# Mutational analysis of a minibinder against thiosulfate sulfurtransferase

The binder covers a largely nonpolar surface of thiosulfate sulfurtransferase (rhodanese) from Enterobacteriaceae, formed by a tryptophan-bearing helix, neighboring loops and the N-terminal segment. It meets this surface mainly through its second and third helices.

Target sequence: MSTSFFVAADWLAEHIDDPEIQIIDARMAPAGQEALRDMAAEYRAGHVPNALFFDIEALSDHTSPLPHMMPRAEAFAVAMRELGVCSDKHLVVYDEGNLFSAPRAWWMLRTFGVEKVSILAGGLEGWRRDETAAGTRDAGGGRRGIRRAVRSSTN

Starting binder sequence: MIKERIKYLKKIKKKAGKKGKKMIKYIIKELKEFENLEDDNPELDIIFERLYAYRKPLLKKVLKSQ

Predicted complex (target, then binder):
Amino acid sequence: MSTSFFVAADWLAEHIDDPEIQIIDARMAPAGQEALRDMAAEYRAGHVPNALFFDIEALSDHTSPLPHMMPRAEAFAVAMRELGVCSDKHLVVYDEGNLFSAPRAWWMLRTFGVEKVSILAGGLEGWRRDETAAGTRDAGGGRRGIRRAVRSSTN
Amino acid sequence: MIKERIKYLKKIKKKAGKKGKKMIKYIIKELKEFENLEDDNPELDIIFERLYAYRKPLLKKVLKSQ
């Protein structure tokens, strides 16, 4: 029986407040754009509700002369504790939607023992598009402002 | 597809410098670990191709710096 490693935006929206799910923003500037984009600032400007920022570059082993080597297990564990990531929950990772960095974060999490990790299909762009599409579908029968698709779990 | 990429990496490893050889060994280890996850899962094929694409430009930079 095949395992599913991707989840749809609709599914995530329905489970946005599920305490057994943690959402991971793993957006990363594409190669060549590192000096032009501040992904932490983009995260602060907006993200999927409840998402935690997973800074792949900061988590890499900077003692190595090779780029983007895995961190030591102890350093990764400290970073995950500080971030509040629980290895026994279902982690859902996303990037912008280009699959540039979410697969890398997915692999990192699995390598360090998280057993249930999925990638949000379509990433942040797909999430935002579904918010618009849900609003459009609702606008056909009602007002814009679909609360289910856009609702922040912080309140 | 993974086996084909491992063959290619082993070929270019022979001509790589010290840092390139070390990085290629690491990438091959990752590909072998990934290969053991599950057969015939198209979602894993997508993830694999992206993990390889993630590593490819980084390796090119290391090889050029040799």

All structures, and all judgments of whether binding rises or falls, are computed rather than measured. Mutations always refer to the 66-residue binder. Each variant is compared with the parent sequence, the best design up to that point, and its mutations are carried forward only if it outperforms that parent.

## 1. p.Tyr26His, p.Leu44Phe and p.Tyr54Phe

Binding after these mutations is predicted to be weaker. In helix 2, binder His26 reaches target Leu66 and Met69 but gives up Met70. In helix 3, Phe44 keeps target Phe5 and loses Trp106, while Phe54 keeps its neighbors but lacks the hydroxyl that bonded to target His68. The cost cannot be assigned to any one mutation, and the starting sequence remains the parent.

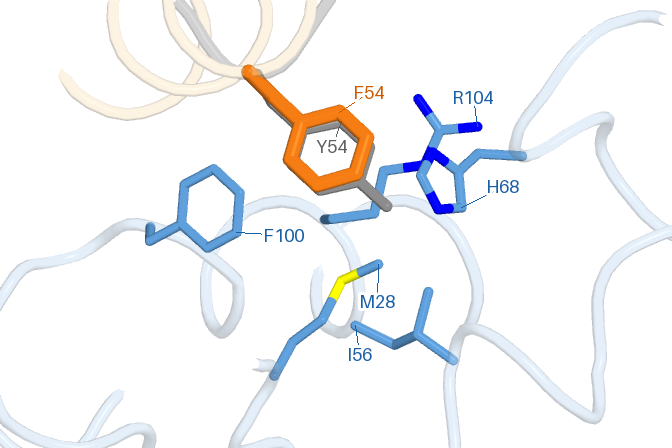
The p.Tyr54Phe site is shown near target Met28, His68, Phe100 and Arg104, with the old side chain gray, the new one orange and target residues blue. Throughout, dashed lines are the polar contacts of just the one model drawn; the text counts only contacts that most of the models share.

## 2. p.Lys22Glu, p.Met23Tyr, p.Tyr54Phe and p.Arg55Phe

The predicted effect on binding is strongly favorable. In helix 2, binder Tyr23 adds contact with target Met69 and a hydrogen bond to the Pro67 backbone, while Glu22 stays against Leu66. In helix 3, Phe54 and Phe55 give up hydrogen bonds to target His68, but removing Arg55 takes a positive charge away from target Arg104.

Binder Tyr26 now bonds to target Arg104 and the backbone of His68 and Met70, although Glu30 loses its salt bridge to Arg104. Better loop anchoring and less repulsion may both contribute. All four mutations enter the parent sequence.

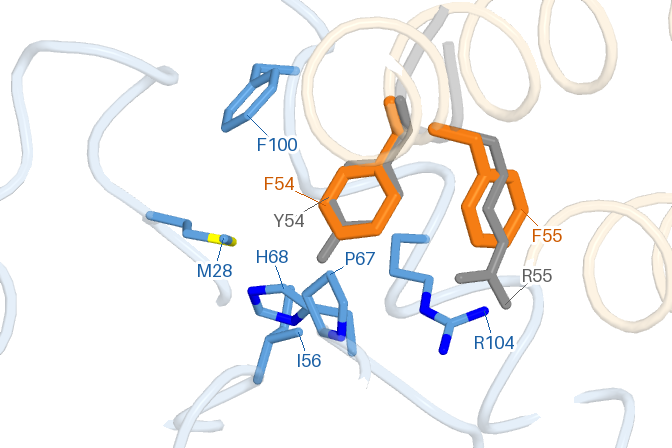
The p.Tyr54Phe and p.Arg55Phe sites are shown with target Met28, Pro67, His68, Phe100 and Arg104.

## 3. p.Pro57Asn, p.Leu58Ser and p.Leu63Ile

The modelled interaction with the target benefits. All three sites lie in helix 3. Binder Asn57 leaves target Ala31 and only grazes Phe100, Ser58 trades nonpolar contact with Pro67 and His68 for a hydrogen bond to His68, and position 63 makes no lasting contact before or after.

Binder Lys61 gains a salt bridge with target Glu34, while Tyr26 loses its bond to Arg104. Removing a proline, which lacks a backbone NH, may let the helix settle more regularly. This variant becomes the parent sequence.

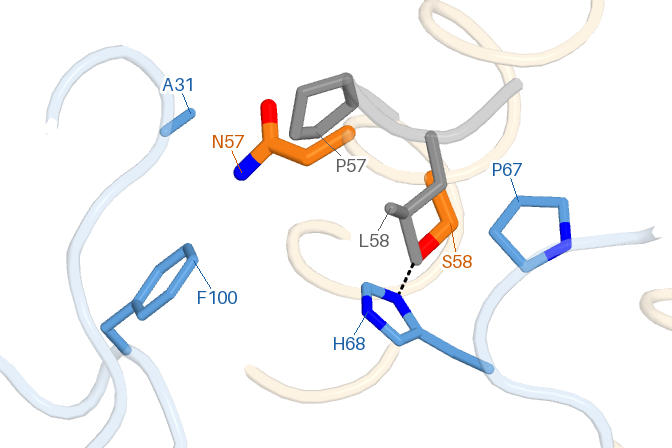
The p.Leu58Ser and p.Pro57Asn sites are shown with target Ala31, Pro67, His68 and Phe100.

## 4. p.Tyr26Arg, p.Glu30Asn, p.Arg50Lys and p.Phe54Arg

The modelled interface is plausibly much less stable. Binder Arg26 loses the tyrosine's bonds to the target loop backbone, and Lys50 loses the bond to the target Leu99 backbone. Arg54 bonds to the target Phe100 backbone but leaves Met28 and His68, and its charge beside Arg104 is probably unfavorable. Binder Asn30 preserves a hydrogen bond to target Trp107.

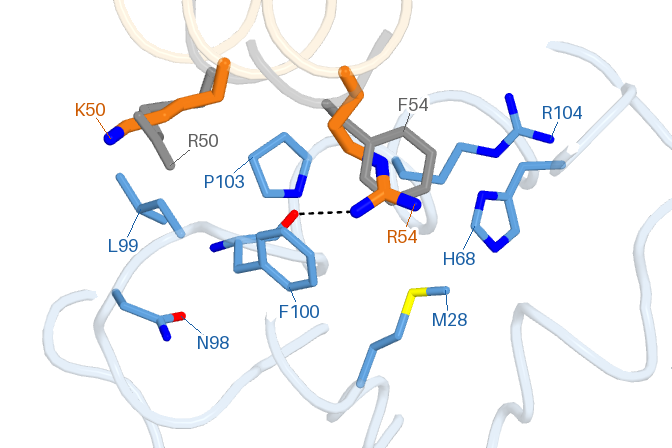
The p.Phe54Arg and p.Arg50Lys sites are shown with target Met28, His68, Leu99, Phe100 and Arg104.

## 5. p.Lys19Thr, p.Tyr26Met, p.Leu37Thr and p.Arg50Pro

The variant's predicted affinity probably sinks far below the parent's. The short binder threonines at 19 and 37, both in helix 2, hardly reach target Leu66 and Trp107, respectively. Met26 retains only target Met69. Pro50 still meets target Leu99 and Pro103, but loses the hydrogen bond and may distort helix 3.

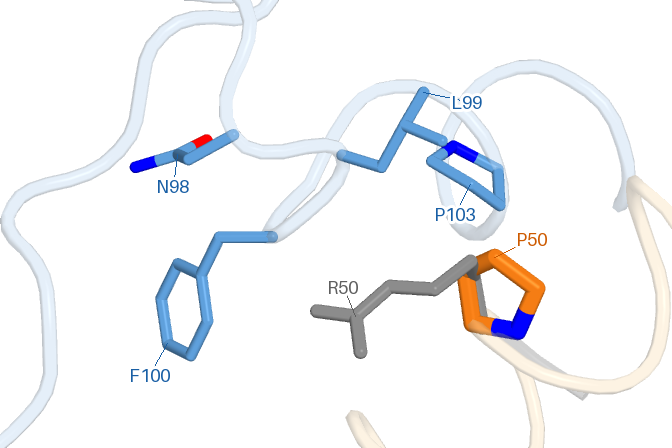
The p.Arg50Pro site is shown with target Asn98, Leu99, Phe100 and Pro103.

## 6. p.Glu22Tyr, p.Tyr23Leu, p.Phe34Leu and p.Phe54Leu

As far as binding the target goes, this set is predicted to be highly detrimental. Binder Leu23 loses the bond to the target Pro67 backbone, and Tyr22 only brushes Leu66. Leu34, in helix 2, loses target Trp106, and Leu54 keeps only Arg104. Leucine preserves hydrophobicity, but apparently not the reach and broad face of these rings.

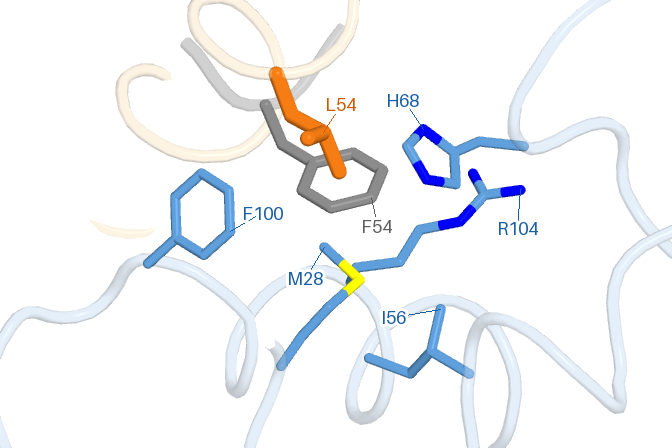
The p.Phe54Leu site is shown with target Met28, Ile56, His68, Phe100 and Arg104.

## 7. p.Glu22Asp, p.Tyr26Ile, p.Glu30Arg and p.Asp39Tyr

Computed binding after these mutations is much weaker. The shorter binder Asp22 falls away from target Leu66, and Ile26 cannot supply the tyrosine's hydrogen bonds. Arg30 lies against target Met70 and Trp107 without the glutamate's bond to the latter. Tyr39, in the binder's loop, contacts target Phe5 as aspartate did. Lost polar anchoring by helix 2 is a plausible cause.

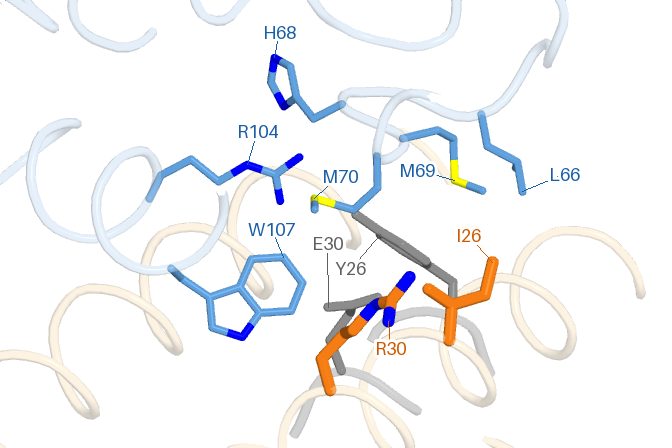
The p.Tyr26Ile and p.Glu30Arg sites are shown with target His68, Met69, Met70, Arg104 and Trp107.

## 8. p.Glu22Tyr, p.Glu30Asp, p.Ile46Met and p.Phe54Tyr

The predicted effect on binding is markedly detrimental. Locally, little suffers: binder Tyr22 and Asp30 keep their partners, Met46 in helix 3 adds target Leu99, and Tyr54 restores a hydrogen bond to His68. Elsewhere, binder Tyr26 loses its bond to the target His68 backbone, and Leu37 leaves Trp106 and Trp107. These indirect losses may outweigh the gains.

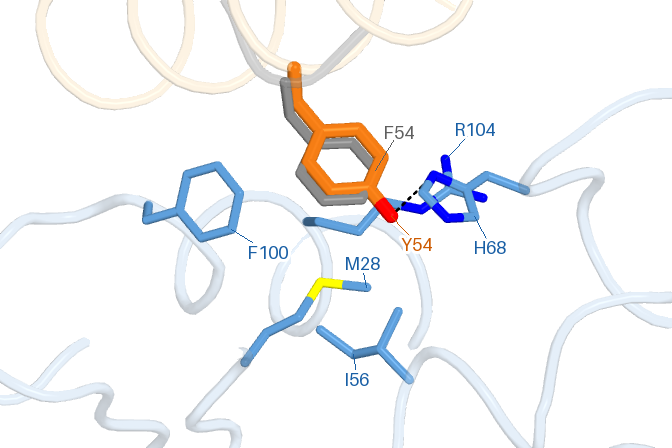
The p.Phe54Tyr site is shown with target Met28, Ile56, His68, Phe100 and Arg104.

## 9. p.Asp39Glu, p.Leu51Pro and p.Ser58Asp

The modelled interaction suffers greatly. Binder Glu39 leaves target Phe5, whereas Asp58 keeps the bond to His68 and adds contact with Pro67. Pro51 loses target Arg104 and could kink helix 3 in the middle of the interface. Binder Leu37 again separates from both target tryptophans.

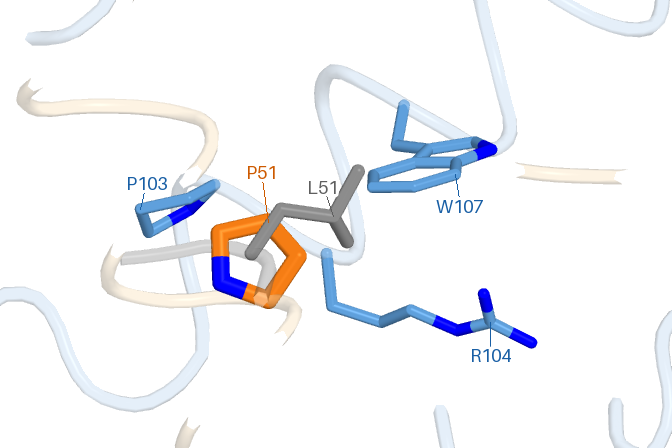
The p.Leu51Pro site is shown with target Pro103, Arg104 and Trp107.

## 10. p.Tyr26Phe, p.Leu51Glu and p.Phe54Tyr

The predicted interface is plausibly far less stable. Binder Phe26 keeps the ring but loses the bonds to the target His68 and Met70 backbone, pointing to a role for the hydroxyl. Glu51 forms a salt bridge with target Arg104 but leaves Trp107, and the pairing may not repay the cost of burying a carboxylate. Binder Tyr54 bonds to target His68 as Ser58 stops doing so.

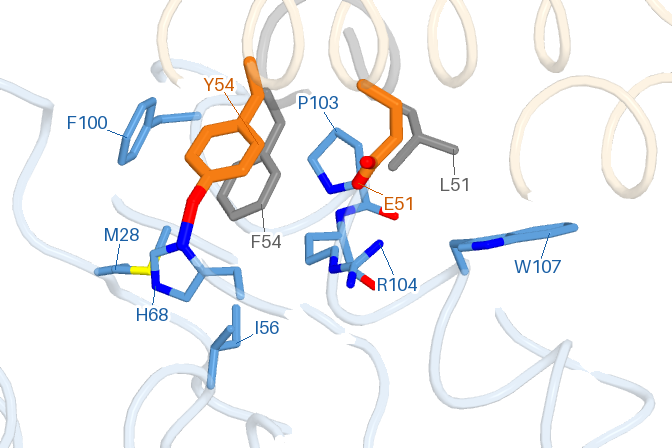
The p.Phe54Tyr and p.Leu51Glu sites are shown with target His68, Phe100, Pro103, Arg104 and Trp107.

## 11. p.Lys19Val, p.Glu30Met, p.Glu33Leu and p.Lys61His

Predicted affinity probably drops well below that of the parent. Binder Met30 touches target Trp107 without a hydrogen bond, and His61 loses the salt bridge with Glu34. Val19 and Leu33 make only glancing contact with target Leu66 and Trp107, respectively. Long polar side chains seem to serve these edge positions better than the greasier replacements.

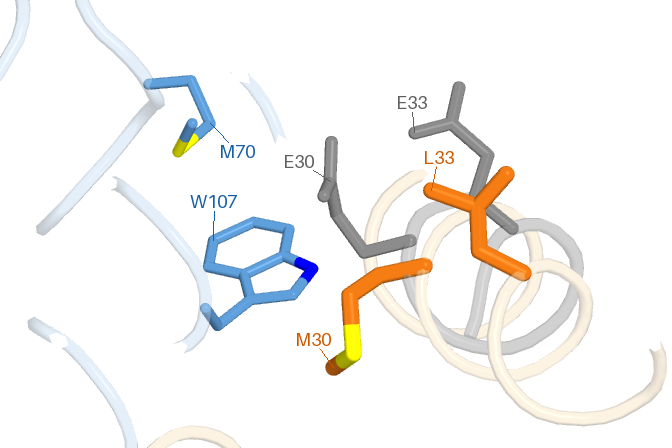
The p.Glu30Met and p.Glu33Leu sites are shown with target Met70 and Trp107.

## 12. p.Leu37Ile, p.Leu51Phe, p.Phe54Leu and p.Lys61Arg

For binding, this combination is expected to be very detrimental. Binder Ile37 keeps both target tryptophans, Arg61 keeps the salt bridge, and Leu54 here retains the ring's neighbors and adds target Phe100. The bulkier Phe51 loses target Arg104, which may reflect a poorer fit, but the contacts do not explain so large a decline.

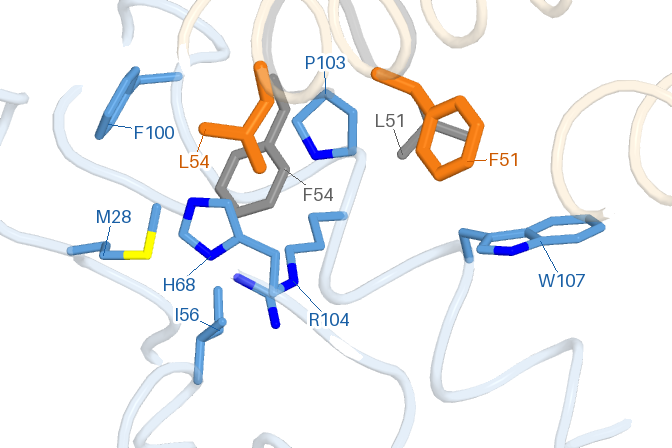
The p.Phe54Leu and p.Leu51Phe sites are shown with target Met28, His68, Phe100, Arg104 and Trp107.

## 13. p.Glu33Met, p.Glu43Tyr and p.Arg50Ile

Binding after these mutations is predicted to be far weaker. Binder Met33 stays against target Trp107, and Tyr43 in helix 3 against Phe5 and Phe6. Ile50 keeps its nonpolar contacts but cannot bond to the target Leu99 backbone. Binder Tyr26 and Phe34 also lose part of their hold, which new salt bridges to target Arg104 and Arg110 apparently fail to offset.

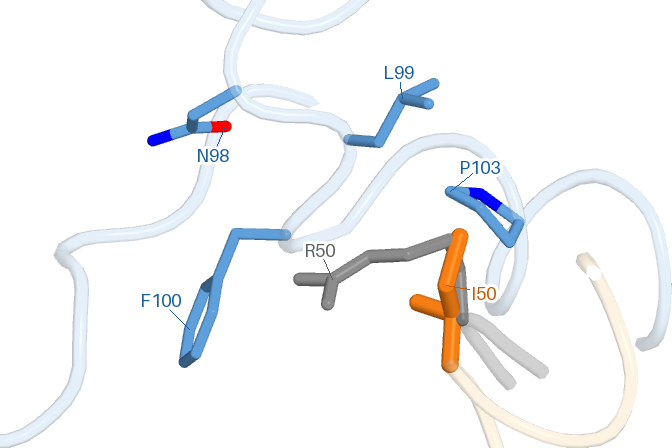
The p.Arg50Ile site is shown with target Asn98, Leu99, Phe100 and Pro103.

## 14. p.Tyr26Leu, p.Asp39Leu, p.Leu44Phe and p.Leu51Asp

The computed effect on binding is strongly detrimental. Binder Leu26 forfeits the backbone hydrogen bonds, while Leu39 keeps target Phe5. Asp51 pairs with target Arg104 but leaves Trp107, and both Phe44 and the unchanged Phe34 lose Trp106. Uncovering the tryptophans probably adds to the cost of loosening the target loop.

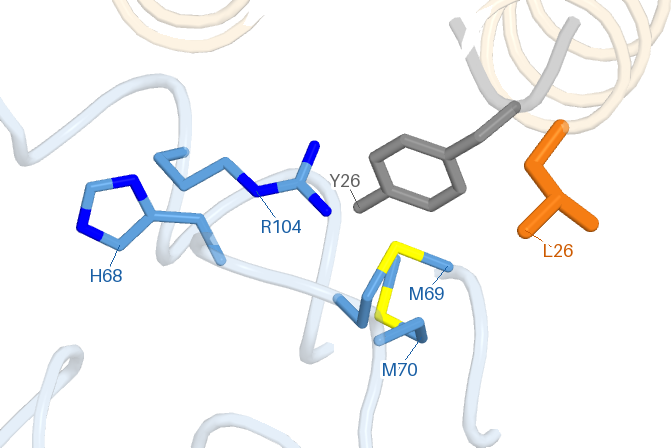
The p.Tyr26Leu site is shown with target His68, Met69, Met70 and Arg104.

## 15. p.Tyr23Gly, p.Leu51Asp, p.Phe54Gln and p.Lys61Asp

The predicted interaction suffers severely. No reliable binding arrangement emerges, so the new contacts are unknown. On chemical grounds, binder Gly23 removes the ring that lay against the target loop, Asp51 and Gln54 make a nonpolar face polar, and Asp61 would bring a like charge toward target Glu34.

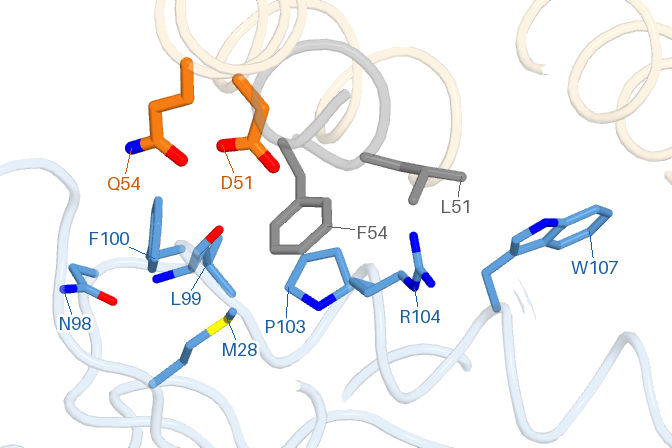
The p.Phe54Gln and p.Leu51Asp sites are laid onto the parent's pose beside target Met28, Phe100, Pro103, Arg104 and Trp107.

## 16. p.Leu37Ile, p.Leu44Phe, p.Phe54Val and p.Lys61Asn

The modelled interface is plausibly much less stable. Binder Ile37 keeps its partners, but Phe44 again misses target Trp106. Val54 appears too short for its site, only skimming target His68 and Phe100, and the neutral Asn61 loses the pairing with Glu34.

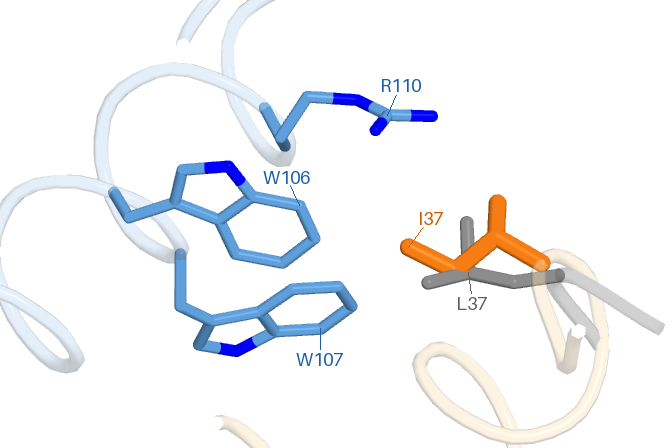
The p.Leu37Ile site is shown with target Trp106, Trp107 and Arg110.

## 17. p.Phe34Leu, p.Ile46Met, p.Arg50Leu and p.Phe54His

The variant's expected affinity probably falls far below the parent's. Binder Leu34 loses target Trp106, and Leu50 loses the Leu99 backbone bond, while Met46 stays against Phe6. His54 bonds to the target Phe100 backbone but leaves Met28 and His68, suggesting that a smaller, polar ring fills this site poorly.

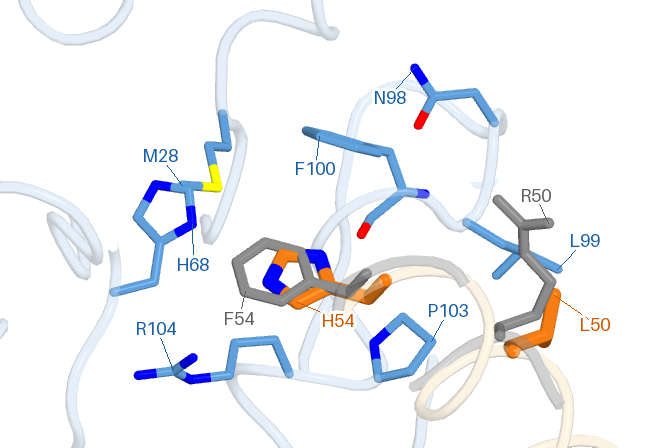
The p.Phe54His and p.Arg50Leu sites are shown with target Met28, His68, Leu99, Phe100 and Arg104.

## Final design and what the predictions favor

The best design is variant 3, carrying p.Lys22Glu, p.Met23Tyr, p.Tyr54Phe, p.Arg55Phe, p.Pro57Asn, p.Leu58Ser and p.Leu63Ile. It is predicted to bind far better than the starting sequence, with a confidently modelled interface.

Final binder sequence: MIKERIKYLKKIKKKAGKKGKEYIKYIIKELKEFENLEDDNPELDIIFERLYAFFKNSLKKVIKSQ

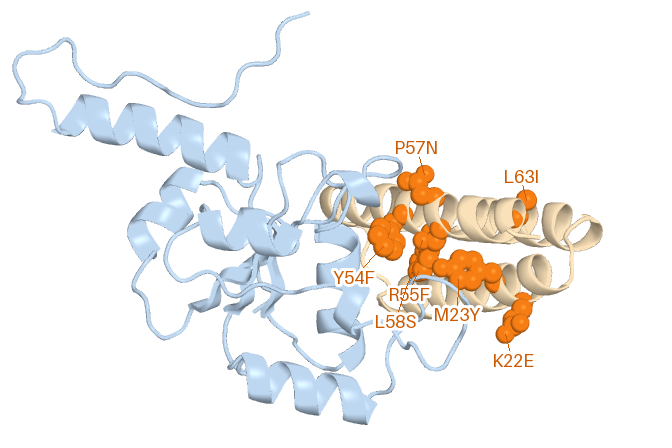
The final complex is shown with the target pale blue, the binder pale orange and side chains that differ from the start as orange spheres.

Because every variant combines mutations, preferences at single positions are inferences. Against the target loop from Leu66 to Met70, the predictions favor tyrosines at binder positions 23 and 26, which combine ring contact with hydrogen bonds to the target backbone. Over target Trp106, Trp107 and Phe5, they favor a nonpolar face built from binder Phe34, Leu37, Leu44, Leu51 and the untested Ile47, with Phe54 beside target Met28 and His68.

Around this core, the favored polar partners are binder Glu30 for target Trp107, Arg50 for the Leu99 backbone, Ser58 for His68 and Lys61 for Glu34. The predictions disfavor proline in helix 3, positive charge beside target Arg104, smaller replacements for the binder's interface rings, phenylalanine at binder position 44, and acids at 51, even when these form a salt bridge.